# Designing a nanobody against a HigA antidote protein

The target is a bacterial addiction module antidote protein of the HigA family.

Target sequence: MAPVSHPGRLLKRELAARKLSANRLALDIGVPSGRITDILNGRRSITADTAVRLGRYFGNAPQFWLDLQSQYDIAVIERDKGAEIDRQVRPADAA

Starting nanobody, numbered sequentially: EVQLVESGGGLVQAGGSLRLSCVASGIIFSNHVMAWYRQPPGNERDWVATILIIGPYPADSVKGRFTVSRDNAKNTLYLQMNSLEPEDTATYYCWDINRDIWGQGTLVTVSS

Computed backbone of the complex, before any changes:
Amino acid sequence: MAPVSHPGRLLKRELAARKLSANRLALDIGVPSGRITDILNGRRSITADTAVRLGRYFGNAPQFWLDLQSQYDIAVIERDKGAEIDRQVRPADAA
Amino acid sequence: EVQLVESGGGLVQAGGSLRLSCVASGIIFSNHVMAWYRQPPGNERDWVATILIIGPYPADSVKGRFTVSRDNAKNTLYLQMNSLEPEDTATYYCWDINRDIWGQGTLVTVSS
């Protein structure tokens, strides 16, 4: 099974490259520092509000952060519940 | 052994194009989050582009000039670099974010 990587890993890389603390990032984008540290440690999802703020700050498309989060969320469900879901869901009009 | 191997770097004149490749061996990366980073001489690694299952996301600094793509059948990540300028001179690395592994890098030198 492929390993699952929380979006916080990429955010952590960006902070390290810029020598930027979680507290400084939080201050610069106007959010509580706990939000950032929780994302970095994989305990919190990136919401639309956070994605827009990160996009403005880092100069990437705001949609990038949301899409990264969505891919992670799907991967977690597949890993944790995929077999159960396969048993419960009957495909529509299976060929 | 899992490896990422970049290639395609070299010397190119300003305004030129290069296509970098990153070949993965020992893994299937078709559903991984993959990225290109670059390290200009004497500077830190800088984000270039990331590719998700749903598509690519270039950094604003290279948007419109660089395109990241992948060929899952060949287990290969690509970076197409157009309209190159001297500030694009760097060692380019690919990164498998899911496995947290990096390639060795390939040097791109853009001369004026």
């Amino acid at each position: 099974m492929a390993p699952v990587s929380h979006p916080g890993r990429l955010l952590k890389r960006e902070l390290a490259a810029r020598k930027l603390s979680a507290n400084r990032l939080a201050l610069d984008i106007g959010v509580p520092s706990g939000r950032i540290t929780d994302i970095l440690n994989g305990r919190r999802s990136i919401t639309a509000d956070t994605a827009v703020r990160l996009g403005r700050y880092f100069g990437n498309a705001p949609q990038f952060w949301l899409d990264l989060q969505s891919q992670y969320d799907i991967a977690v469900i597949e890993r944790d519940k995929g077999a159960e879901i396969d048993r419960q869901v009957r495909p529509a009009d299976a060929a | 052994e899992v490896q990422l191997v970049e290639s395609g770097g070299g010397l190119v004149q300003a305004g030129g194009s290069l296509r970098l490749s990153c070949v993965a061996s020992g893994i299937i990366f078709s559903n991984h989050v993959m990225a290109w980073y670059r390290q200009p001489p004497g500077n830190e690694r800088d984000w270039v582009a990331t590719i998700l299952i749903i598509g690519p996301y270039p950094a604003d600094s290279v948007k419109g000039r660089f395109t990241v793509s992948r060929d899952n059948a060949k287990n290969t990540l690509y970076l197409q670099m157009n309209s190159l300028e001297p500030e694009d001179t760097a060692t380019y690395y690919c990164w498998d974010i899911n496995r947290d592994i990096w390639g060795q890098g390939t040097l791109v030198t853009v001369s004026s």

Every structure and binding outcome here comes from computation rather than experiment.

## Trial 1: Asn98Arg

Q: The binder's Asn98, in CDR3, touches target Pro3 and hydrogen-bonds to its backbone, while its own backbone bonds to Arg9. How is predicted binding affected by Asn98Arg?

A: Very negatively, and no reliable pose emerges. Arginine probably cannot reproduce the short-range bond to Pro3, and it brings positive charge near Arg9.

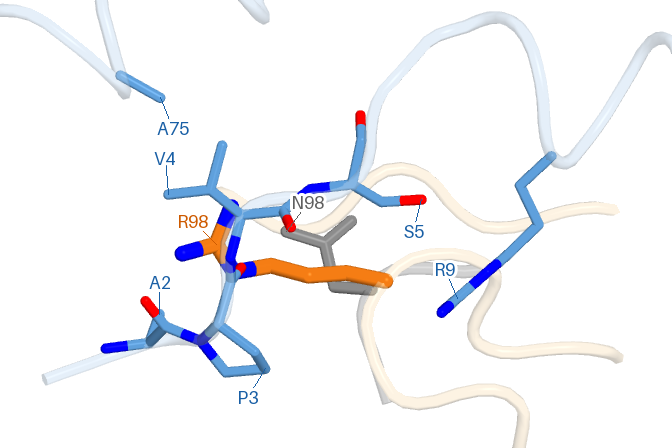
Asn98Arg overlaid on the earlier pose near Pro3 and Arg9, with the old side chain gray, the new one orange and target residues blue. In every panel, a dashed line is a polar contact in that particular model; the description keeps to bonds found in a majority of the models.

## Trial 2: Tyr57Gly

Q: Tyr57, in the binder's CDR2, lies against target Phe64 and Asp67 and hydrogen-bonds to Asp67. Is predicted binding worse or better with Tyr57Gly?

A: Much worse, most likely. The model cannot place the binder with confidence, plausibly because glycine offers neither ring nor hydroxyl.

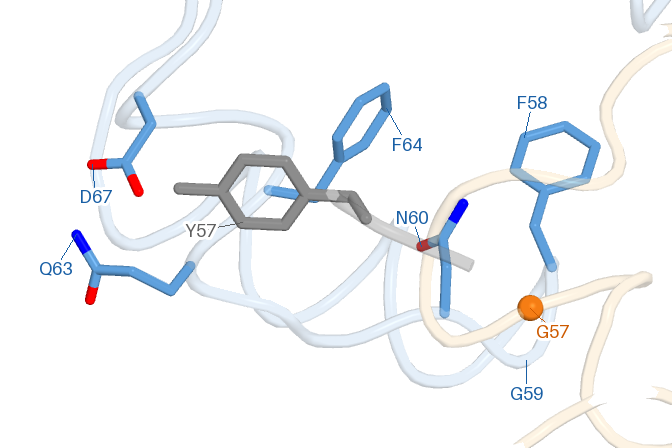
Tyr57Gly overlaid on the earlier pose, by target Phe64 and Asp67.

## Trial 3: Asp100Arg

Q: The binder's Asp100, in CDR3, rests against target Arg9. Would Asp100Arg make the binder better?

A: Probably not; it is predicted to be far worse, with uncertain docking. Replacing a small acidic residue with a long, positive one may repel Arg9.

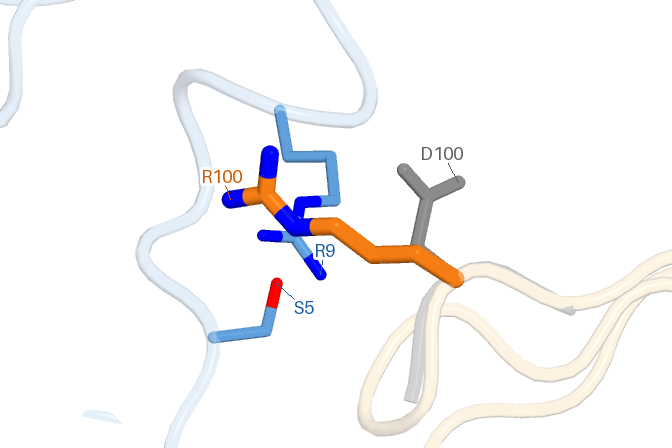
Asp100Arg overlaid on the earlier pose, by target Ser5 and Arg9.

## Trial 4: Tyr57Thr

Q: What's the verdict on Tyr57Thr, at the binder position that meets target Phe64 and Asp67?

A: Unfavourable, with much weaker predicted binding and no dependable pose. Threonine has a hydroxyl, but is presumably too short to cover Phe64 and reach Asp67.

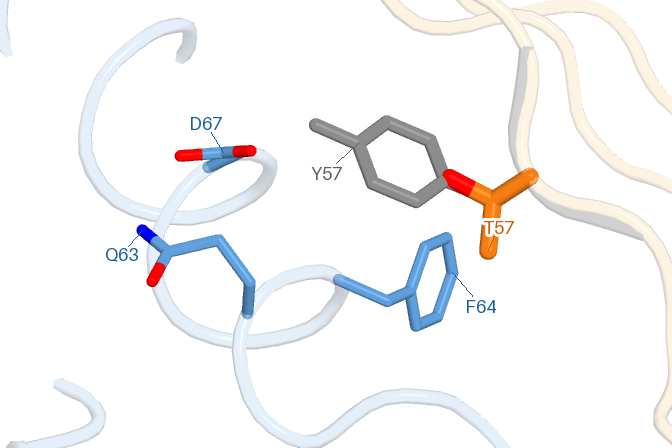
Tyr57Thr overlaid on the earlier pose, by target Gln63, Phe64 and Asp67.

## Trial 5: Thr50Val

Q: The binder's Thr50, in CDR2, touches target Phe64. What happens to binding if we go with Thr50Val?

A: It is predicted to improve, and this variant becomes the reference. Val50 contacts both Phe64 and Leu10, although binder Trp47 loses touch with target Asn60, and binder Ile97 with Leu10. Swapping a hydroxyl for a methyl preserves shape and likely suits this hydrophobic patch.

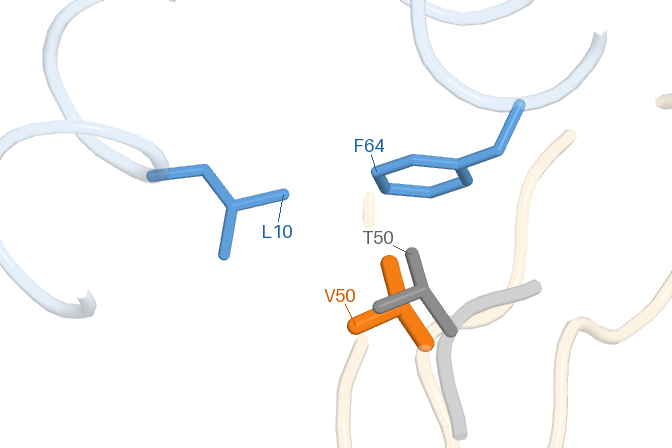
Thr50Val beside target Leu10 and Phe64.

## Trial 6: Val33Thr and Asp100Glu

Q: The binder's Val33, in CDR1, contacts target Leu68, and its Asp100 contacts Arg9. How is predicted binding affected by Val33Thr with Asp100Glu?

A: Very negatively, leaving the placement unresolved. Threonine adds polarity beside a leucine and glutamate lengthens the acidic side chain; either could be responsible.

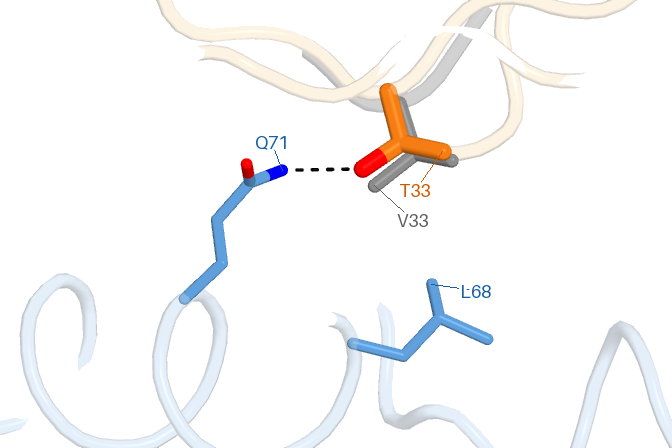
Val33Thr beside target Leu68 and Gln71.

## Trial 7: Asp100Tyr

Q: Does predicted binding get worse or better when Asp100Tyr replaces the binder's aspartate next to target Arg9?

A: Much worse, most likely, and no trustworthy complex forms. Together with the arginine result, this suggests that the position favours a small acidic residue.

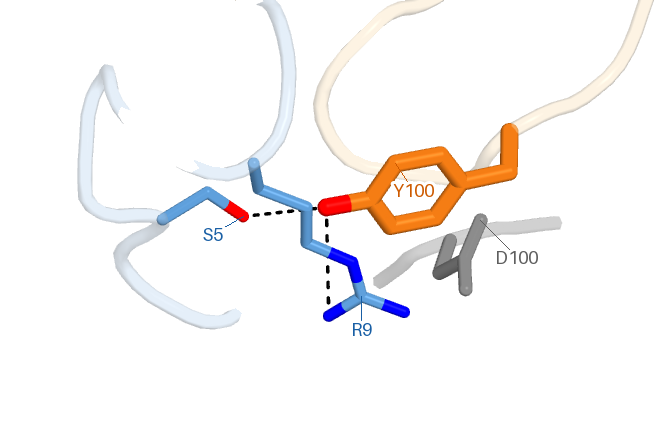
Asp100Tyr beside target Ser5 and Arg9.

## Trial 8: Leu52Thr and Tyr57Ser

Q: In the binder's CDR2, Leu52 touches target Asp67 and Leu68, while Tyr57 meets Phe64 and Asp67. Would Leu52Thr with Tyr57Ser make the binder better?

A: Probably not; the prediction is far worse and the pose doubtful. Both mutations remove packing surface, and the earlier results suggest that losing Tyr57 could suffice.

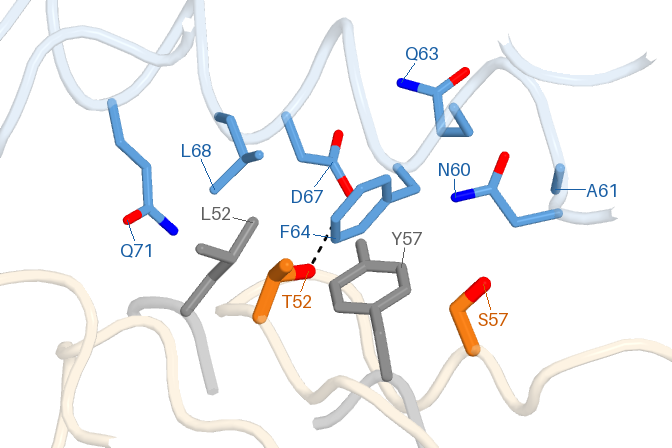
Leu52Thr and Tyr57Ser near target Phe64, Asp67 and Leu68.

## Trial 9: Trp95Tyr and Asn98Asp

Q: In the binder's CDR3, Trp95 covers target Arg9, Leu10 and Arg13. Asn98 now touches Ser5 and still bonds to Pro3 and Arg9. What's the verdict on Trp95Tyr with Asn98Asp?

A: Unfavourable, with much weaker predicted binding. Tyr95 contacts only Arg13, adding a hydrogen bond, and Asp98 bonds to Ser5 instead of Pro3 and Arg9.

Binder Asp100 gains a salt bridge to Arg13 and Trp47 regains Asn60, but Tyr37 loses its packing on Arg13 and Ile97 its packing on Arg9. The new bonds apparently cannot repay the losses, though the two mutations cannot be judged separately.

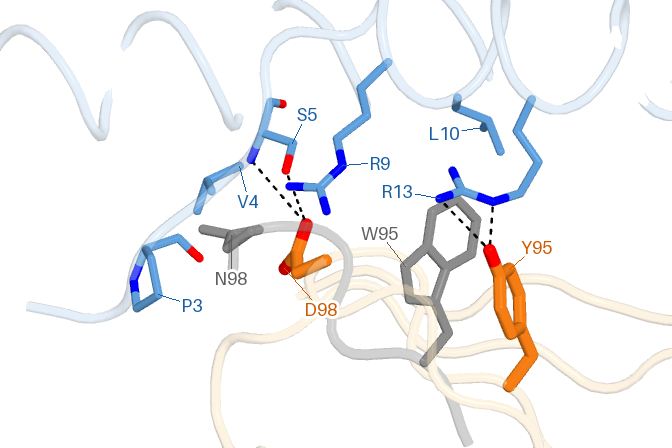
Trp95Tyr and Asn98Asp near target Pro3, Ser5, Arg9, Leu10 and Arg13.

## Trial 10: Val33Met and Arg99Tyr

Q: The binder's Val33 touches target Leu68, and its CDR3 residue Arg99 touches Pro3. What happens with Val33Met and Arg99Tyr?

A: Predicted binding gets much weaker, with no convincing arrangement. Methionine may crowd Leu68, or tyrosine may fit poorly against Pro3.

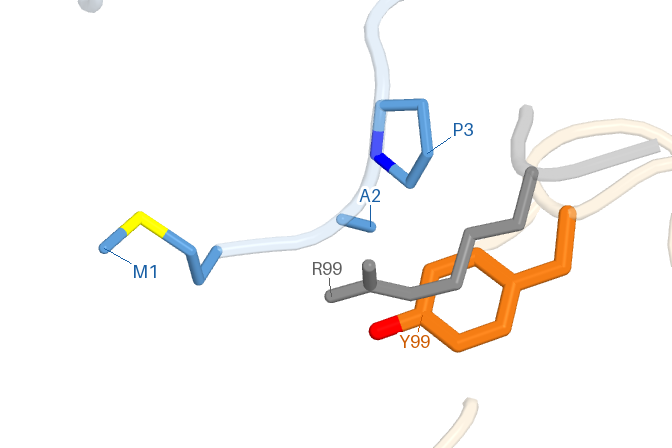
Arg99Tyr beside target Met1, Ala2 and Pro3.

## Trial 11: Leu52Ile and Tyr57Leu

Q: The binder's Leu52 and Tyr57 together cover target Phe64, Asp67 and Leu68. How is predicted binding affected by Leu52Ile with Tyr57Leu?

A: Very negatively; the docking becomes unreliable. Hydrophobicity alone seems insufficient: leucine cannot hydrogen-bond to Asp67 as tyrosine does, and isoleucine branches differently at position 52.

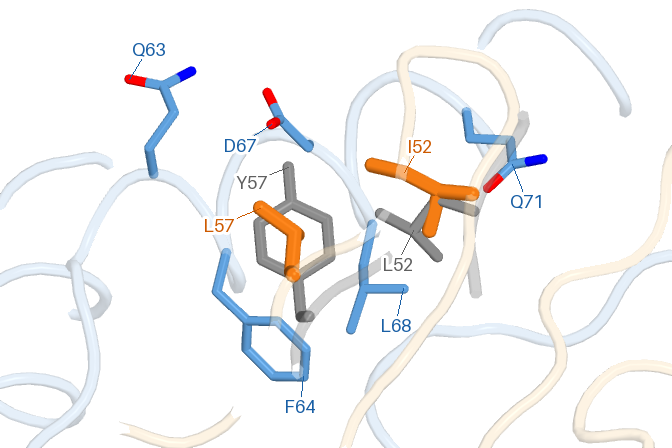
Leu52Ile and Tyr57Leu near target Phe64, Asp67 and Leu68.

## Trial 12: Ile97Val

Q: The binder's Ile97, in CDR3, rests on target Arg9 and makes backbone hydrogen bonds to Ser5 and Arg9. Is predicted binding worse or better with Ile97Val?

A: Better, most likely, so Val97 joins Val50 in the reference. It keeps both Arg9 interactions but drops the Ser5 bond. These contacts do not explain the gain; perhaps the smaller side chain seats more easily.

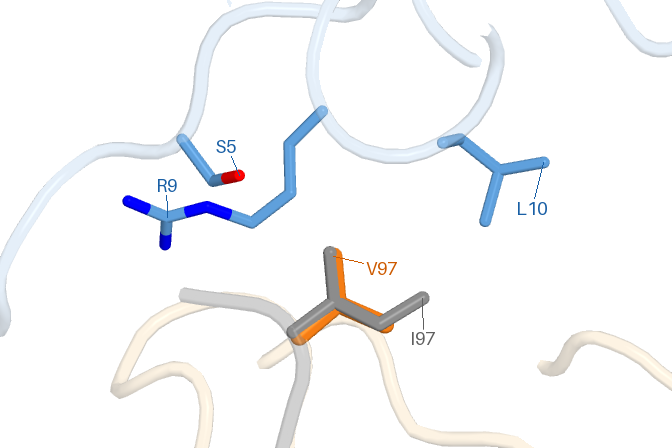
Ile97Val beside target Ser5, Arg9 and Leu10.

## Trial 13: Tyr57Lys and Asn98Ser

Q: The binder's Tyr57 bonds to target Asp67, and its Asn98 to Pro3 and Arg9. Would Tyr57Lys with Asn98Ser make the binder better?

A: Probably not; it is predicted to be far worse, without a credible pose. Lysine could pair with Asp67 but has no ring for Phe64, and serine may fall short of Pro3.

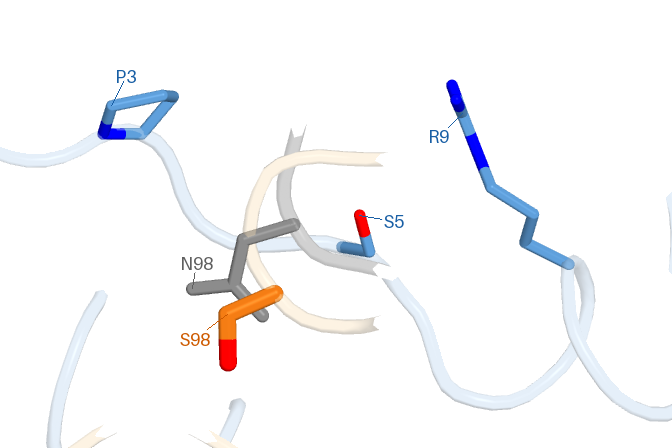
Asn98Ser beside target Pro3, Ser5 and Arg9.

## Trial 14: Leu52Asn and Trp95Arg

Q: The binder's Leu52 contacts target Asp67 and Leu68, and its Trp95 spans Arg9, Leu10 and Arg13. What's the verdict on Leu52Asn with Trp95Arg?

A: Unfavourable, with much weaker predicted binding and an unsettled position. Both mutations replace hydrophobic surface with polar groups, and Arg95 would face two target arginines. Either could be costly.

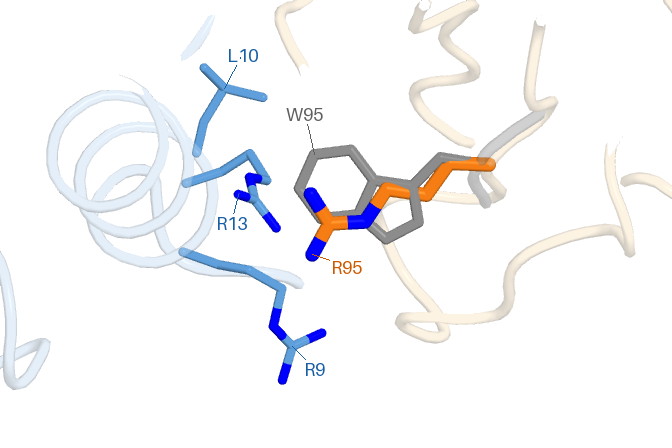
Trp95Arg overlaid on the earlier pose, by target Arg9, Leu10 and Arg13.

## Trial 15: Trp95Ile

Q: What happens if Trp95Ile alone replaces the binder's ring over target Arg9, Leu10 and Arg13?

A: Predicted binding gets much weaker, and the model finds no clear pose. Tryptophan's broad aromatic face probably matters, since it can cover the leucine and both arginines at once.

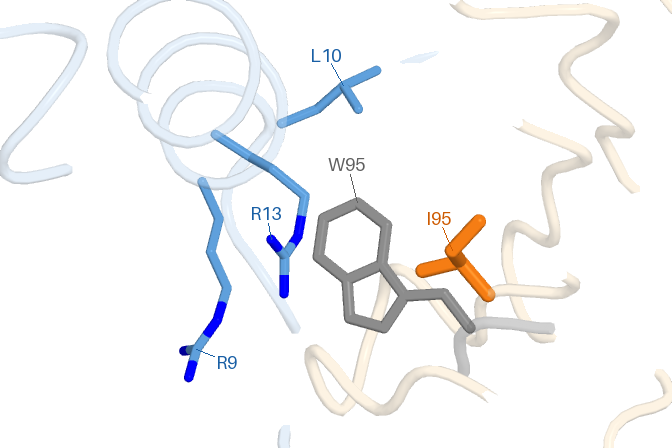
Trp95Ile beside target Arg9, Leu10 and Arg13.

## Trial 16: His32Asn and Ile54Lys

Q: The binder's His32, in CDR1, grazes target Ala2, Pro3 and Gln71, while Ile54, in CDR2, touches Asp67. How is predicted binding affected by His32Asn with Ile54Lys?

A: Positively, and both enter the reference. Lys54 stays against Asp67 and adds a salt bridge, while Asn32 only brushes Ala2 and Gln71. Binder Phe29 gains contacts with target Met1 and Ala2, and Asn98 with Ser5. The charge pairing is a plausible cause, but neither mutation is tested alone.

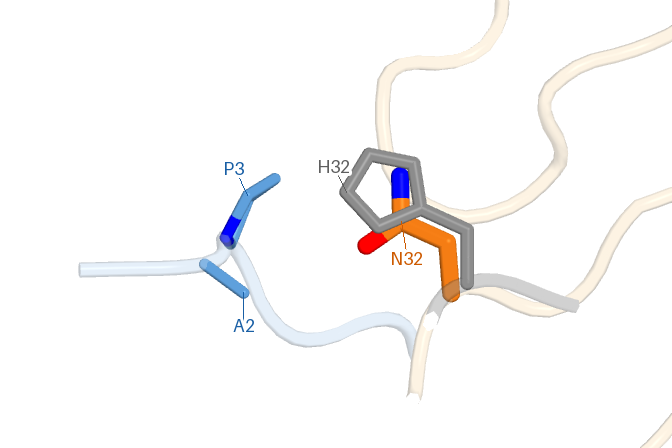
His32Asn beside target Ala2 and Pro3.

## Trial 17: Phe29Leu and Leu52Tyr

Q: The binder's Phe29, in CDR1, lies on target Met1 and Ala2, and its Leu52 now meets Phe64, Asp67 and Leu68. Is predicted binding worse or better with Phe29Leu and Leu52Tyr?

A: Much worse, most likely, with the geometry left uncertain. Tyrosine may be too bulky at 52, or leucine may cover the target's N-terminus less well.

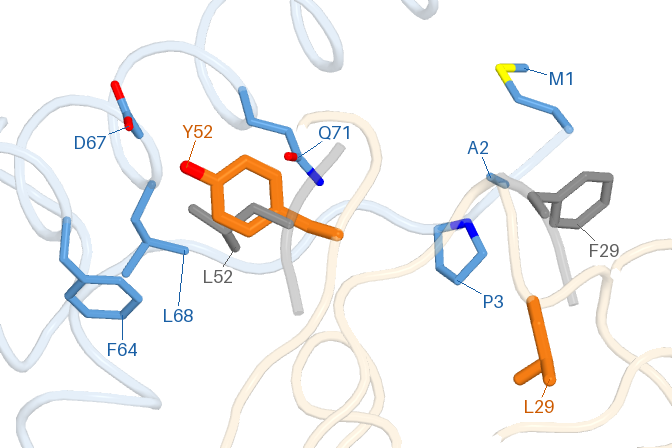
Phe29Leu and Leu52Tyr overlaid on the earlier pose, by target Met1, Ala2, Phe64, Asp67 and Leu68.

## Trial 18: Leu52Gln

Q: Would Leu52Gln, at the binder position touching target Phe64, Asp67 and Leu68, make the binder better?

A: Probably not; it is predicted to be far worse and cannot be docked reliably. A polar amide likely suits Phe64 and Leu68 poorly.

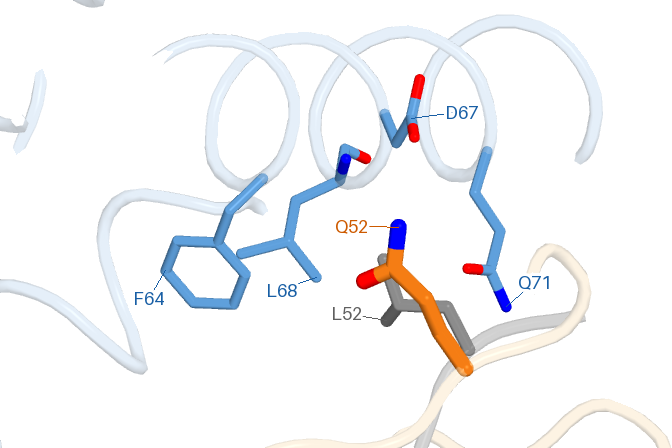
Leu52Gln beside target Phe64, Asp67 and Leu68.

## The resulting design

The best design carries His32Asn, Thr50Val, Ile54Lys and Ile97Val. Its interface is confidently modelled, and its predicted binding is far better than the starting nanobody's.

Its sequence: EVQLVESGGGLVQAGGSLRLSCVASGIIFSNNVMAWYRQPPGNERDWVAVILIKGPYPADSVKGRFTVSRDNAKNTLYLQMNSLEPEDTATYYCWDVNRDIWGQGTLVTVSS

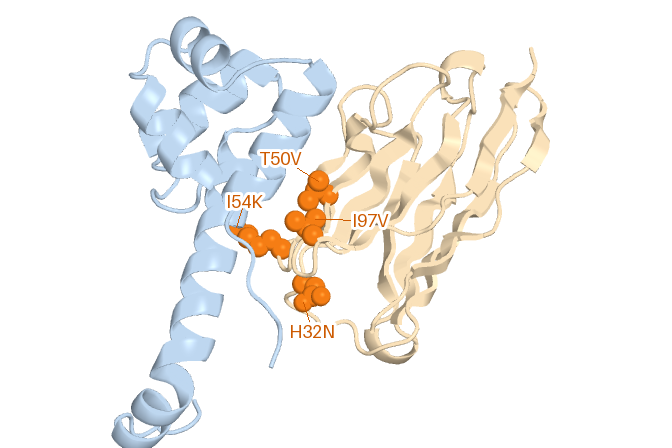
The final complex, with the target pale blue, the binder pale orange and mutated side chains as orange spheres.

## What this target wants

Against target Leu10, Phe64 and Leu68, the predictions favour compact hydrophobic side chains, supplied by binder Val50 and Leu52. At target Asp67, they favour binder Tyr57, which combines a hydrogen bond with packing on Phe64, and possibly a neighbouring positive charge from Lys54.

Around target Pro3, Arg9 and Arg13, they favour a CDR3 with broad, aromatic Trp95, small Val97, hydrogen-bonding Asn98 and short, acidic Asp100. Binder Tyr37 also bonds to target Glu14, and the backbones of Asn31 and Ile53 to Gln71, though these positions are untested.

The predictions argue against shrinking Tyr57 or Trp95, making position 52 polar, placing arginine at 98 or 100 near target Arg9, or putting a bulky ring at 100.